# Side-chain swaps in a nanobody against a PAS domain-containing protein

The target was a PAS domain-containing protein from Desulfovibrionaceae, possibly a single domain of a longer chain. The site considered here spanned helices, strands and loops.

Target sequence: MEQTLVTPQILDAFHLMWDLHPGPVMLVRANREIVAVNTTGKELGIPAGAKCFSLAGRESVCKHCQANAALSEGKARRAGSYAESLGGFVDGYWTPLAGVPGLYLHYGNNISEYVRPELLVPTAD

Starting nanobody sequence: EVQLVESGGGLVQPGGSLTLSCAASGSITRSTIMAWYRQAPGKKRELVAGILGGGGANYMDSVKGRFTISRDNAKNSVYLQMNSLRAEDTAVYYCAAIEFGGDWFGPLKKYWGQGTLVTVSS

Structure prediction before any mutation:
Amino acid sequence: MEQTLVTPQILDAFHLMWDLHPGPVMLVRANREIVAVNTTGKELGIPAGAKCFSLAGRESVCKHCQANAALSEGKARRAGSYAESLGGFVDGYWTPLAGVPGLYLHYGNNISEYVRPELLVPTAD
Amino acid sequence: EVQLVESGGGLVQPGGSLTLSCAASGSITRSTIMAWYRQAPGKKRELVAGILGGGGANYMDSVKGRFTISRDNAKNSVYLQMNSLRAEDTAVYYCAAIEFGGDWFGPLKKYWGQGTLVTVSS
Repeated sequence: MEQTLVTPQILDAFHLMWDLHPGPVMLVRANREIVAVNTTGKELGIPAGAKCFSLAGRESVCKHCQANAALSEGKARRAGSYAESLGGFVDGYWTPLAGVPGLYLHYGNNISEYVRPELLVPTAD
Repeated sequence: EVQLVESGGGLVQPGGSLTLSCAASGSITRSTIMAWYRQAPGKKRELVAGILGGGGANYMDSVKGRFTISRDNAKNSVYLQMNSLRAEDTAVYYCAAIEFGGDWFGPLKKYWGQGTLVTVSS
């Protein structure tokens, strides 16, 4: 329906701040469309224009996604989880853009070296 | 198990066009990202374009408007139409199949073709 206008200024700021970040970072709409991906994410093959859940072969929003809560509250949501692709534990974020409704950053930091070994295994999900 | 075979590379003059093809064998699904990467001598391999089975496509900035990726799911094939070629497009072009598991922090599986050389030279 209505979608937030993603201006060139927003895109430039995203790349200025995140292109050197070592992990994948996505700029995402409330409807889960990926509107921009940092350099690391592009190198991993993450396509802009796709819905984020399509990367996992899904047709709908992931069960544990916190984007709606983050957007409605206007503040970041944080959740840790095991990432099978890394064999490790990731501290994930959904961070709304201040003053830009309907847009959020989704990224995570690999913190495997700092977590208890029990967290370095797949969770039943 | 996925095997990828590229074709269509060659020598072309600046401003020319080429179509690269990649035939995949094995299990490819609509959630598999099919992609083209390239590697110029002395440089790291870089993503050129990627596409999902539903047709969502992404391009590196320097090729946007000149290159078009397309995919034929029935033939398990992906294509790269390269127009308005420039000397800096000279590279070995690699087809890739990329599967993200239940997360998006990295690919669970990545398969590569052997590469096809594109040379843009006057």

All structures and binding changes described here were computational predictions, not experimental observations. Numbering ran sequentially along each chain rather than following an antibody scheme.

Each candidate made swaps in the running best, initially the starting 122-residue nanobody, which had no reliable placement on the target.

## Candidate 1: S31Y and L108S

Swapping S31Y in CDR1 and L108S in CDR3 was predicted to weaken binding. One loop gained an aromatic ring and the other lost a hydrophobic side chain, but no dependable contacts explained the result.

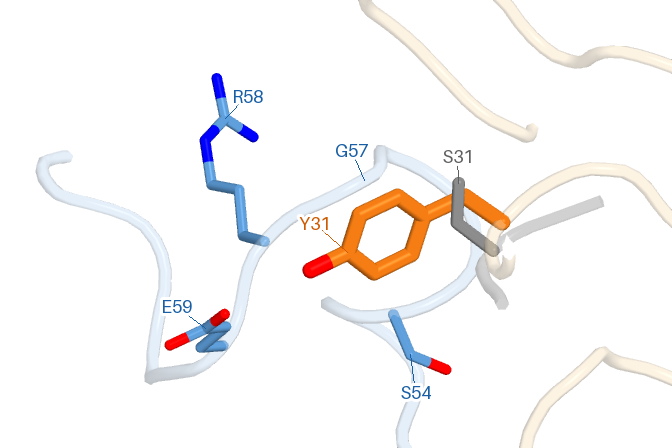
S31Y is shown with target S54, G57, R58 and E59, with the old side chain gray, the new one orange and target residues blue. In every panel, a dashed line is a polar contact in that particular model; the discussion ignores those that don't recur across predictions.

## Candidate 2: I33R and N58S

Together, I33R in CDR1 and N58S in CDR2 were predicted to weaken binding. A positive charge replaced a branched hydrocarbon and a polar side chain shrank, while the nanobody's placement stayed uncertain.

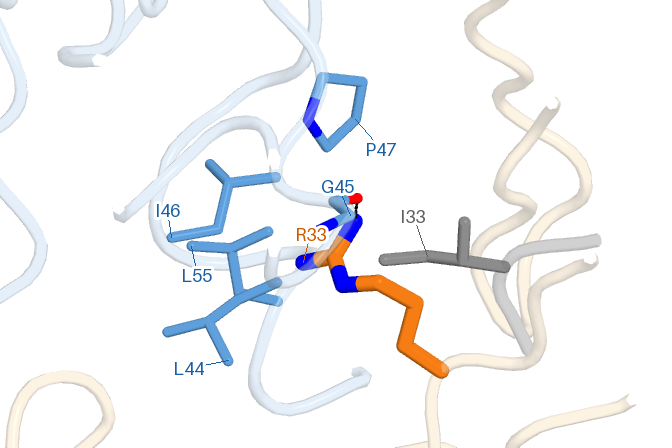
I33R appears with target L44, G45, I46, P47 and L55.

## Candidate 3: D103I and F105W

The CDR3 swaps D103I and F105W were predicted to weaken binding. Removing a negative charge and adding hydrophobic bulk did not give the loop a settled place on the target.

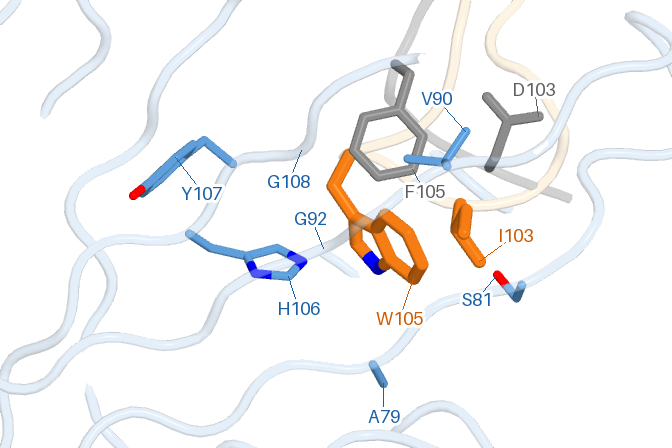
F105W and D103I are drawn with target residues including V90, H106 and Y107.

## Candidate 4: S31I and D103I

With S31I in CDR1 and D103I in CDR3, binding was predicted to weaken. Both traded polar groups for hydrocarbon, which generally pays only when buried, and no such burial could be established.

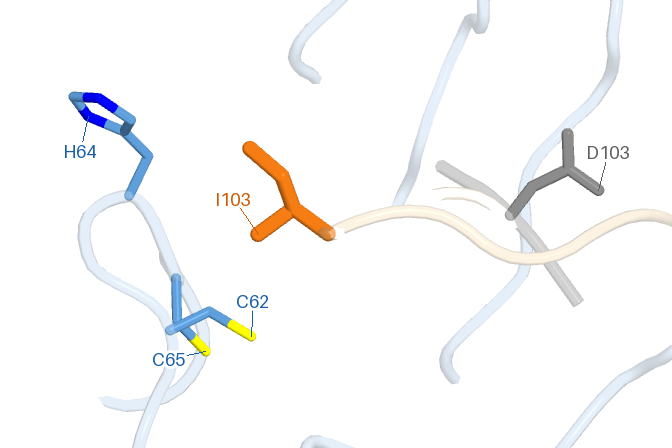
D103I is shown with target C62, H64 and C65, with the old binder overlaid on the new pose.

## Candidate 5: S31N and N58S

Combining S31N in CDR1 with N58S in CDR2 was predicted to weaken binding. Both positions stayed polar and neutral, and the structure was too uncertain to suggest a cause.

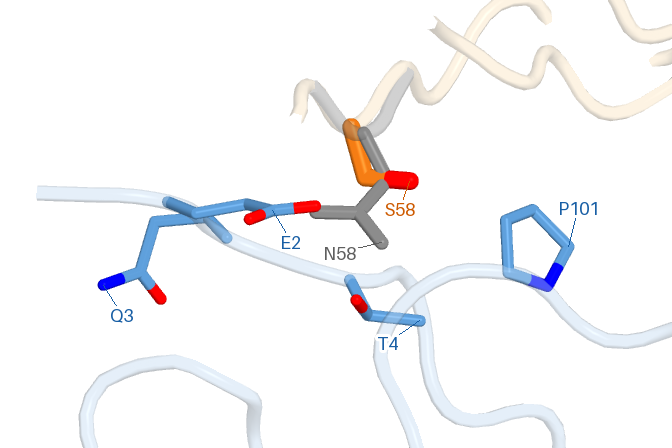
N58S appears with target E2, Q3, T4 and P101, with the old binder superimposed on the new pose.

## Candidate 6: N58M

On its own, N58M in CDR2 was predicted to weaken binding. Methionine offered a flexible, nonpolar chain in place of an amide, but neither had an identifiable partner on the target.

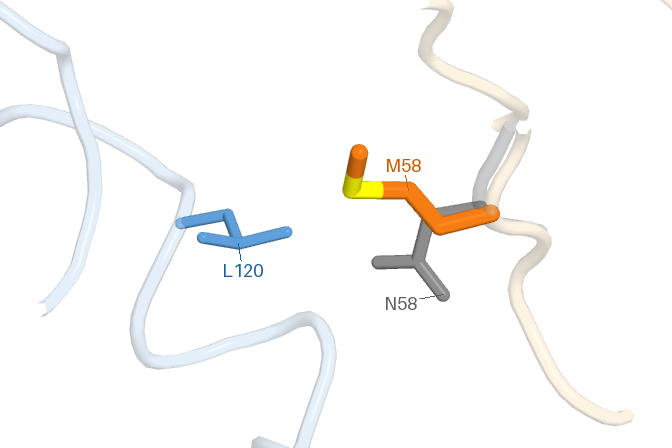
N58M is drawn with target L120, with the old binder laid over the new pose.

## Candidate 7: N58G

At the same CDR2 position, N58G was predicted to weaken binding. Removing the side chain left the docking unresolved, just as lengthening it had.

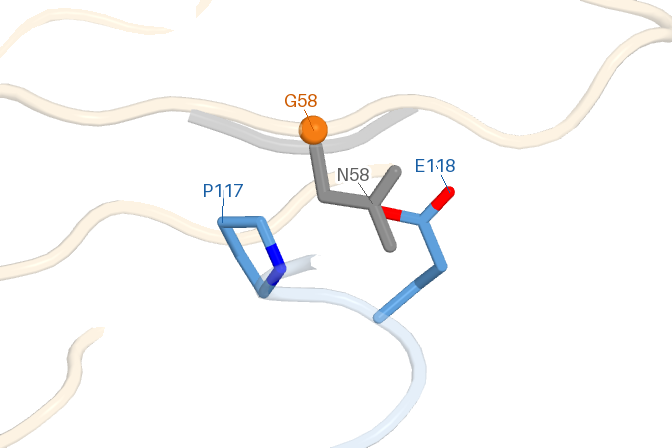
N58G is shown with target P117 and E118, with the old binder aligned to the new pose.

## Candidate 8: D103G and W104R

Making D103G and W104R in CDR3 was predicted to weaken binding. The loop became more positive and kept a large side chain at 104, with no trustworthy contacts to interpret.

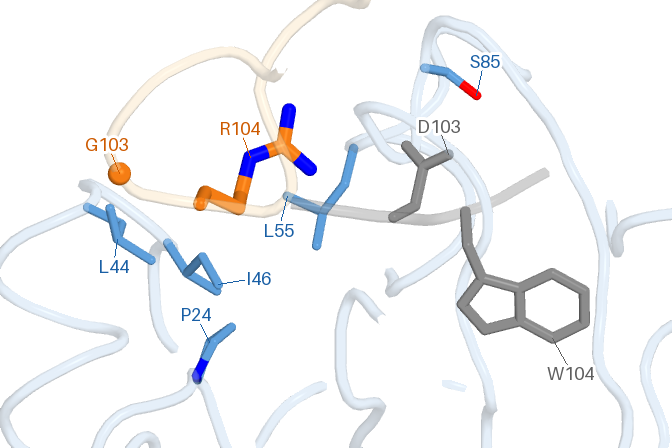
W104R and D103G appear with target P24, L44, I46, L55 and S85, with the old binder overlaid on the new pose.

## Candidate 9: F105S and G106R

The neighbouring CDR3 swaps F105S and G106R were predicted to weaken binding. They removed an aromatic ring and a flexible glycine, but the uncertain structure could not separate their effects. The starting nanobody remained the running best.

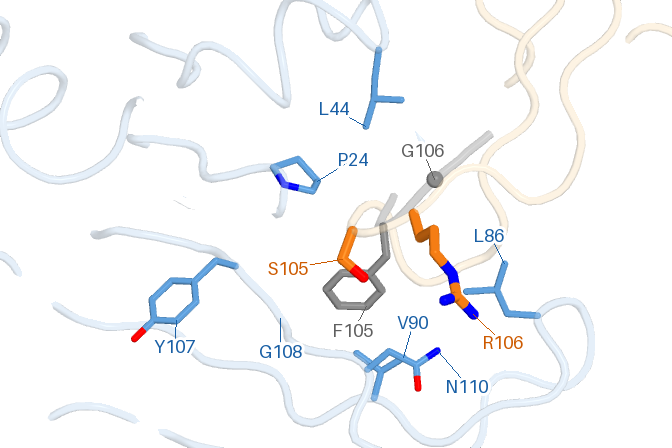
F105S and G106R are drawn with target residues including P24, L86, V90 and N110.

## Candidate 10: W104A

W104A in CDR3 was predicted to strengthen binding greatly, and this candidate became the running best. The previously unplaced nanobody now had a defined pose, in which its A104 only grazed target P24, I46 and L55.

Alanine's slight contact suggested that the benefit came from removing bulk that had kept the loop from seating. That reading also fitted the earlier result with a large arginine here, although D103G had accompanied it.

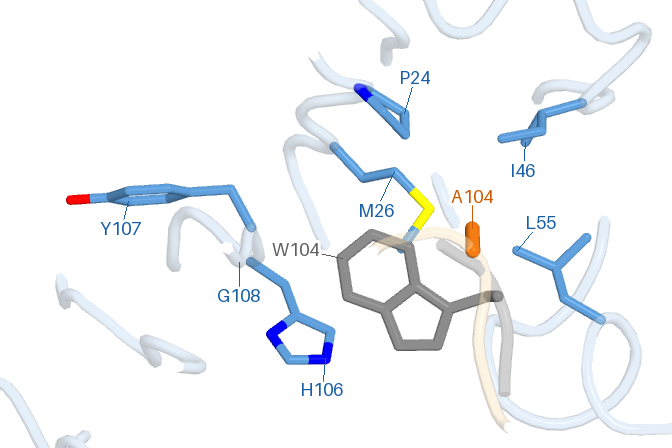
W104A is shown with target residues including P24, I46, L55 and G108.

## Candidate 11: A57G and G101D

Added to W104A, A57G in CDR2 and G101D in CDR3 were predicted to weaken binding sharply. Binder A57 had only brushed target P47, whereas the backbone of binder G101 had hydrogen-bonded to target S85. Afterwards, no reliable pose remained. Aspartate may have crowded that close approach, though a looser CDR2 could also have contributed.

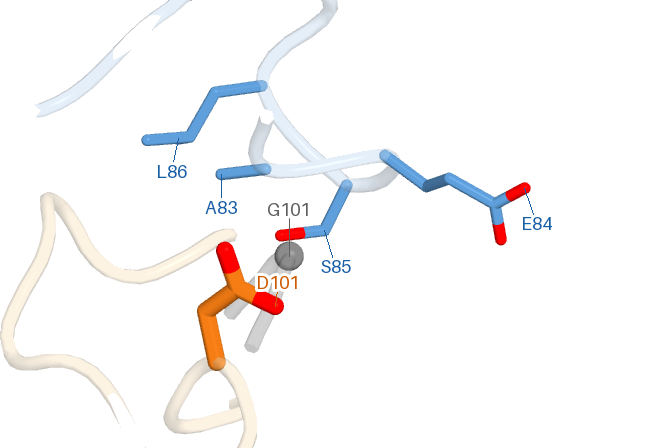
G101D appears with target A83, E84, S85 and L86.

## Candidate 12: N58R and P107Y

N58R in CDR2 and P107Y in CDR3 were predicted to leave binding about unchanged, and were not kept. Binder N58 had rested on target P47; the longer arginine reached target K42, G45 and I46, hydrogen-bonding to the I46 backbone. Binder P107 had touched target A83 and N110; tyrosine met target L86, G88 and N110 and hydrogen-bonded to the L86 backbone.

Elsewhere, CDR3 gained packing, but binder F100 and G101 lost their backbone hydrogen bonds to target S85. The gains and losses may have cancelled.

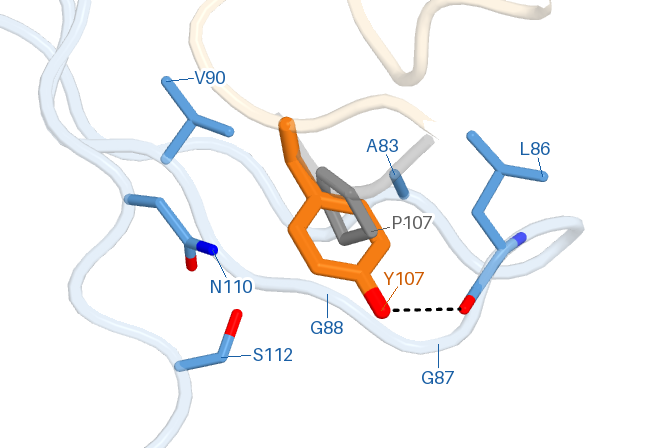
P107Y is drawn with target residues including A83, L86, G88 and N110.

## Candidate 13: R30N and G101T

With R30N in CDR1 and G101T in CDR3, binding was predicted to weaken greatly. Binder R30 had made only glancing contact with target G57 and E59, while binder G101 had bonded to target S85. The pose became uncertain, perhaps because branched threonine could not adopt glycine's backbone shape, although neither swap was tested alone.

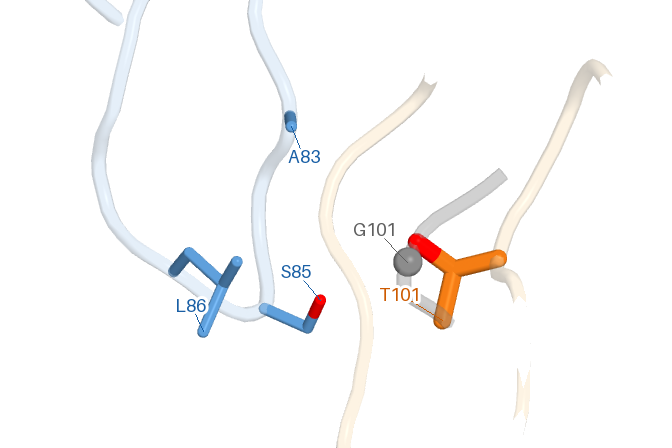
G101T is shown with target A83, S85 and L86.

## Candidate 14: I33L and G101Y

Pairing I33L in CDR1 with G101Y in CDR3 was predicted to weaken binding severely. Binder I33 had lain against target G45 and I46, and binder G101 beside target S85, but the new complex could not be placed reliably.

Charged, polar and aromatic replacements for G101 had now all accompanied large losses, suggesting that a side chain fitted poorly there. Each came with another swap, so this remained an inference. The running best still carried only W104A.

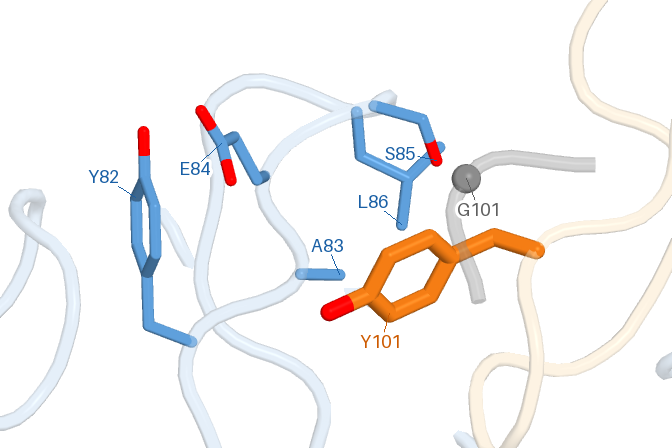
G101Y appears with target Y82 through L86.

## Candidate 15: S31I and P107L

Together, S31I in CDR1 and P107L in CDR3 were predicted to strengthen binding, and both joined the running best. Where proline had touched target A83 and N110, leucine nestled against target L86, G88 and V90, a largely nonpolar patch suited to its hydrocarbon chain.

Binder S31 had contacted target A56, whereas I31 found no lasting partner. Its neighbours did: binder R30 met target S85, and binder T32 packed against target L55 and hydrogen-bonded to its backbone. These gains apparently outweighed the loss of binder L52's contact with target L55 and of some hydrogen bonding from binder F100 and G101 to target S85. Neither swap could be credited alone.

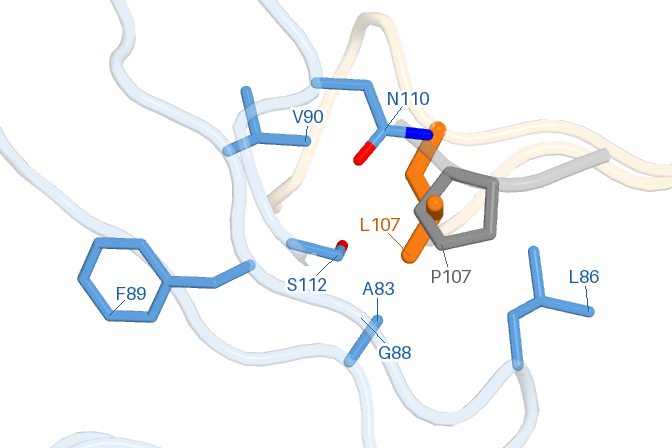
P107L is drawn with target residues including L86, G88, V90 and N110.

## Candidate 16: N58T and F105Y

Binding was predicted to strengthen with N58T in CDR2 and F105Y in CDR3, and both were carried forward. Threonine kept asparagine's contacts with target G45 and P47. Binder F105 had packed against target P24, M26, I46, H106 and Y107. Tyrosine retained M26 and H106, added target L55 and A56, and hydrogen-bonded to the backbone of target C52.

Binder D103 shifted from target H64 to C62 and gained a backbone hydrogen bond to target H106. Binder L52 regained target L55, while binder A104 lost contact with target S81 and V90. A ring tipped with a hydroxyl plausibly suited this mix of nonpolar side chains and accessible backbone, although its contribution was not isolated from that of N58T.

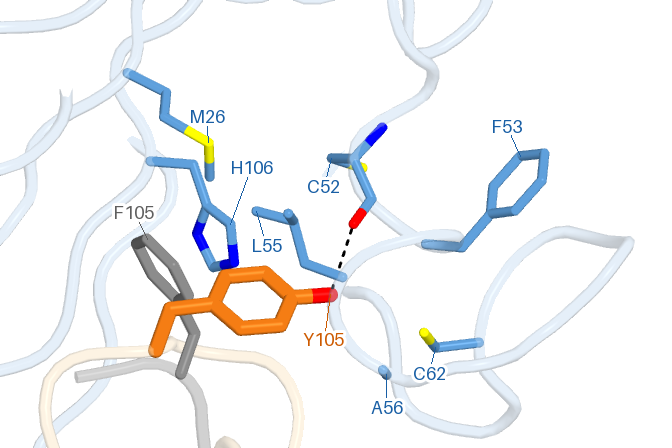
F105Y is shown with target residues including M26, C52, L55, A56 and H106.

## Candidate 17: L52V

L52V in CDR2 was predicted to make little difference to binding, so leucine stayed. It had reached target P47 and L55, while the shorter valine reached only P47. The lost contact may have mattered little because other binder residues also covered target L55.

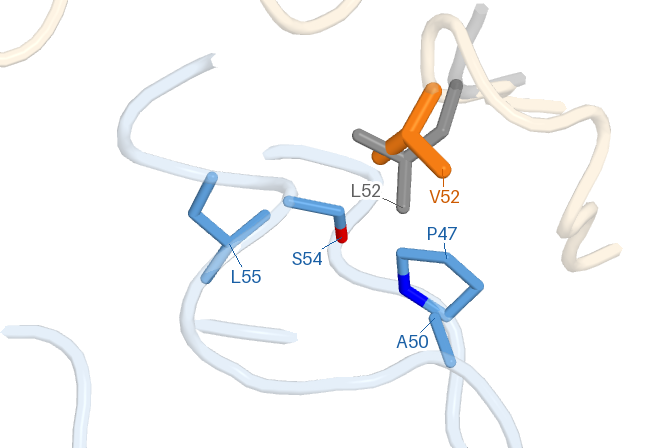
L52V appears with target P47, A50, S54 and L55.

## The overall best: S31I, N58T, W104A, F105Y and P107L

Candidate 16 was the overall best, and its accumulated swaps were predicted to strengthen binding greatly over the start, with a confidently modelled interface.

Final nanobody sequence: EVQLVESGGGLVQPGGSLTLSCAASGSITRITIMAWYRQAPGKKRELVAGILGGGGATYMDSVKGRFTISRDNAKNSVYLQMNSLRAEDTAVYYCAAIEFGGDAYGLLKKYWGQGTLVTVSS

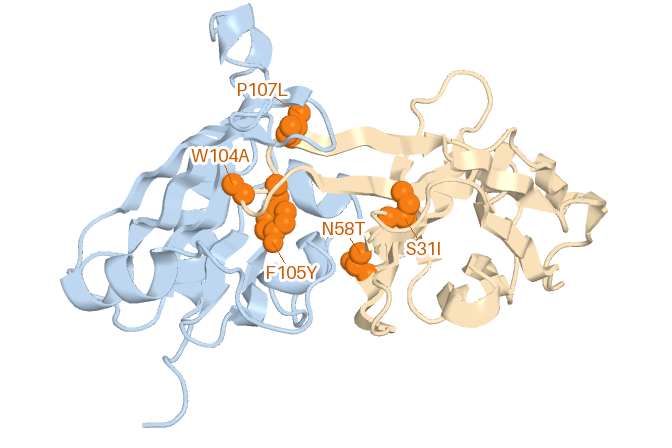
The whole final complex is shown with the target pale blue, the binder pale orange and side chains that differ from the start as orange spheres.

## What the predictions favored

CDR3 carried much of the modelled interface. The clearest preference was for a small side chain at binder position 104, where alanine's backbone hydrogen-bonded to that of target G108. With less certainty, the predictions favored tyrosine at 105, reaching target M26, L55 and the C52 backbone, and leucine at 107 against target L86 and V90.

Nonpolar side chains at binder I33, L52, I98, F100 and L108 together covered target L44, I46, P47 and L55. Binder T32 and framework Y37 added hydrogen bonds to the target backbone. Once the nanobody had a defined pose, positions 52 and 58 appeared to tolerate some variation.

The predictions argued against bulk at 104 and, from paired swaps only, against replacing binder G101. Overall, they favored a CDR3 that stayed small where it approached the target's backbone, with hydrophobic packing on either side.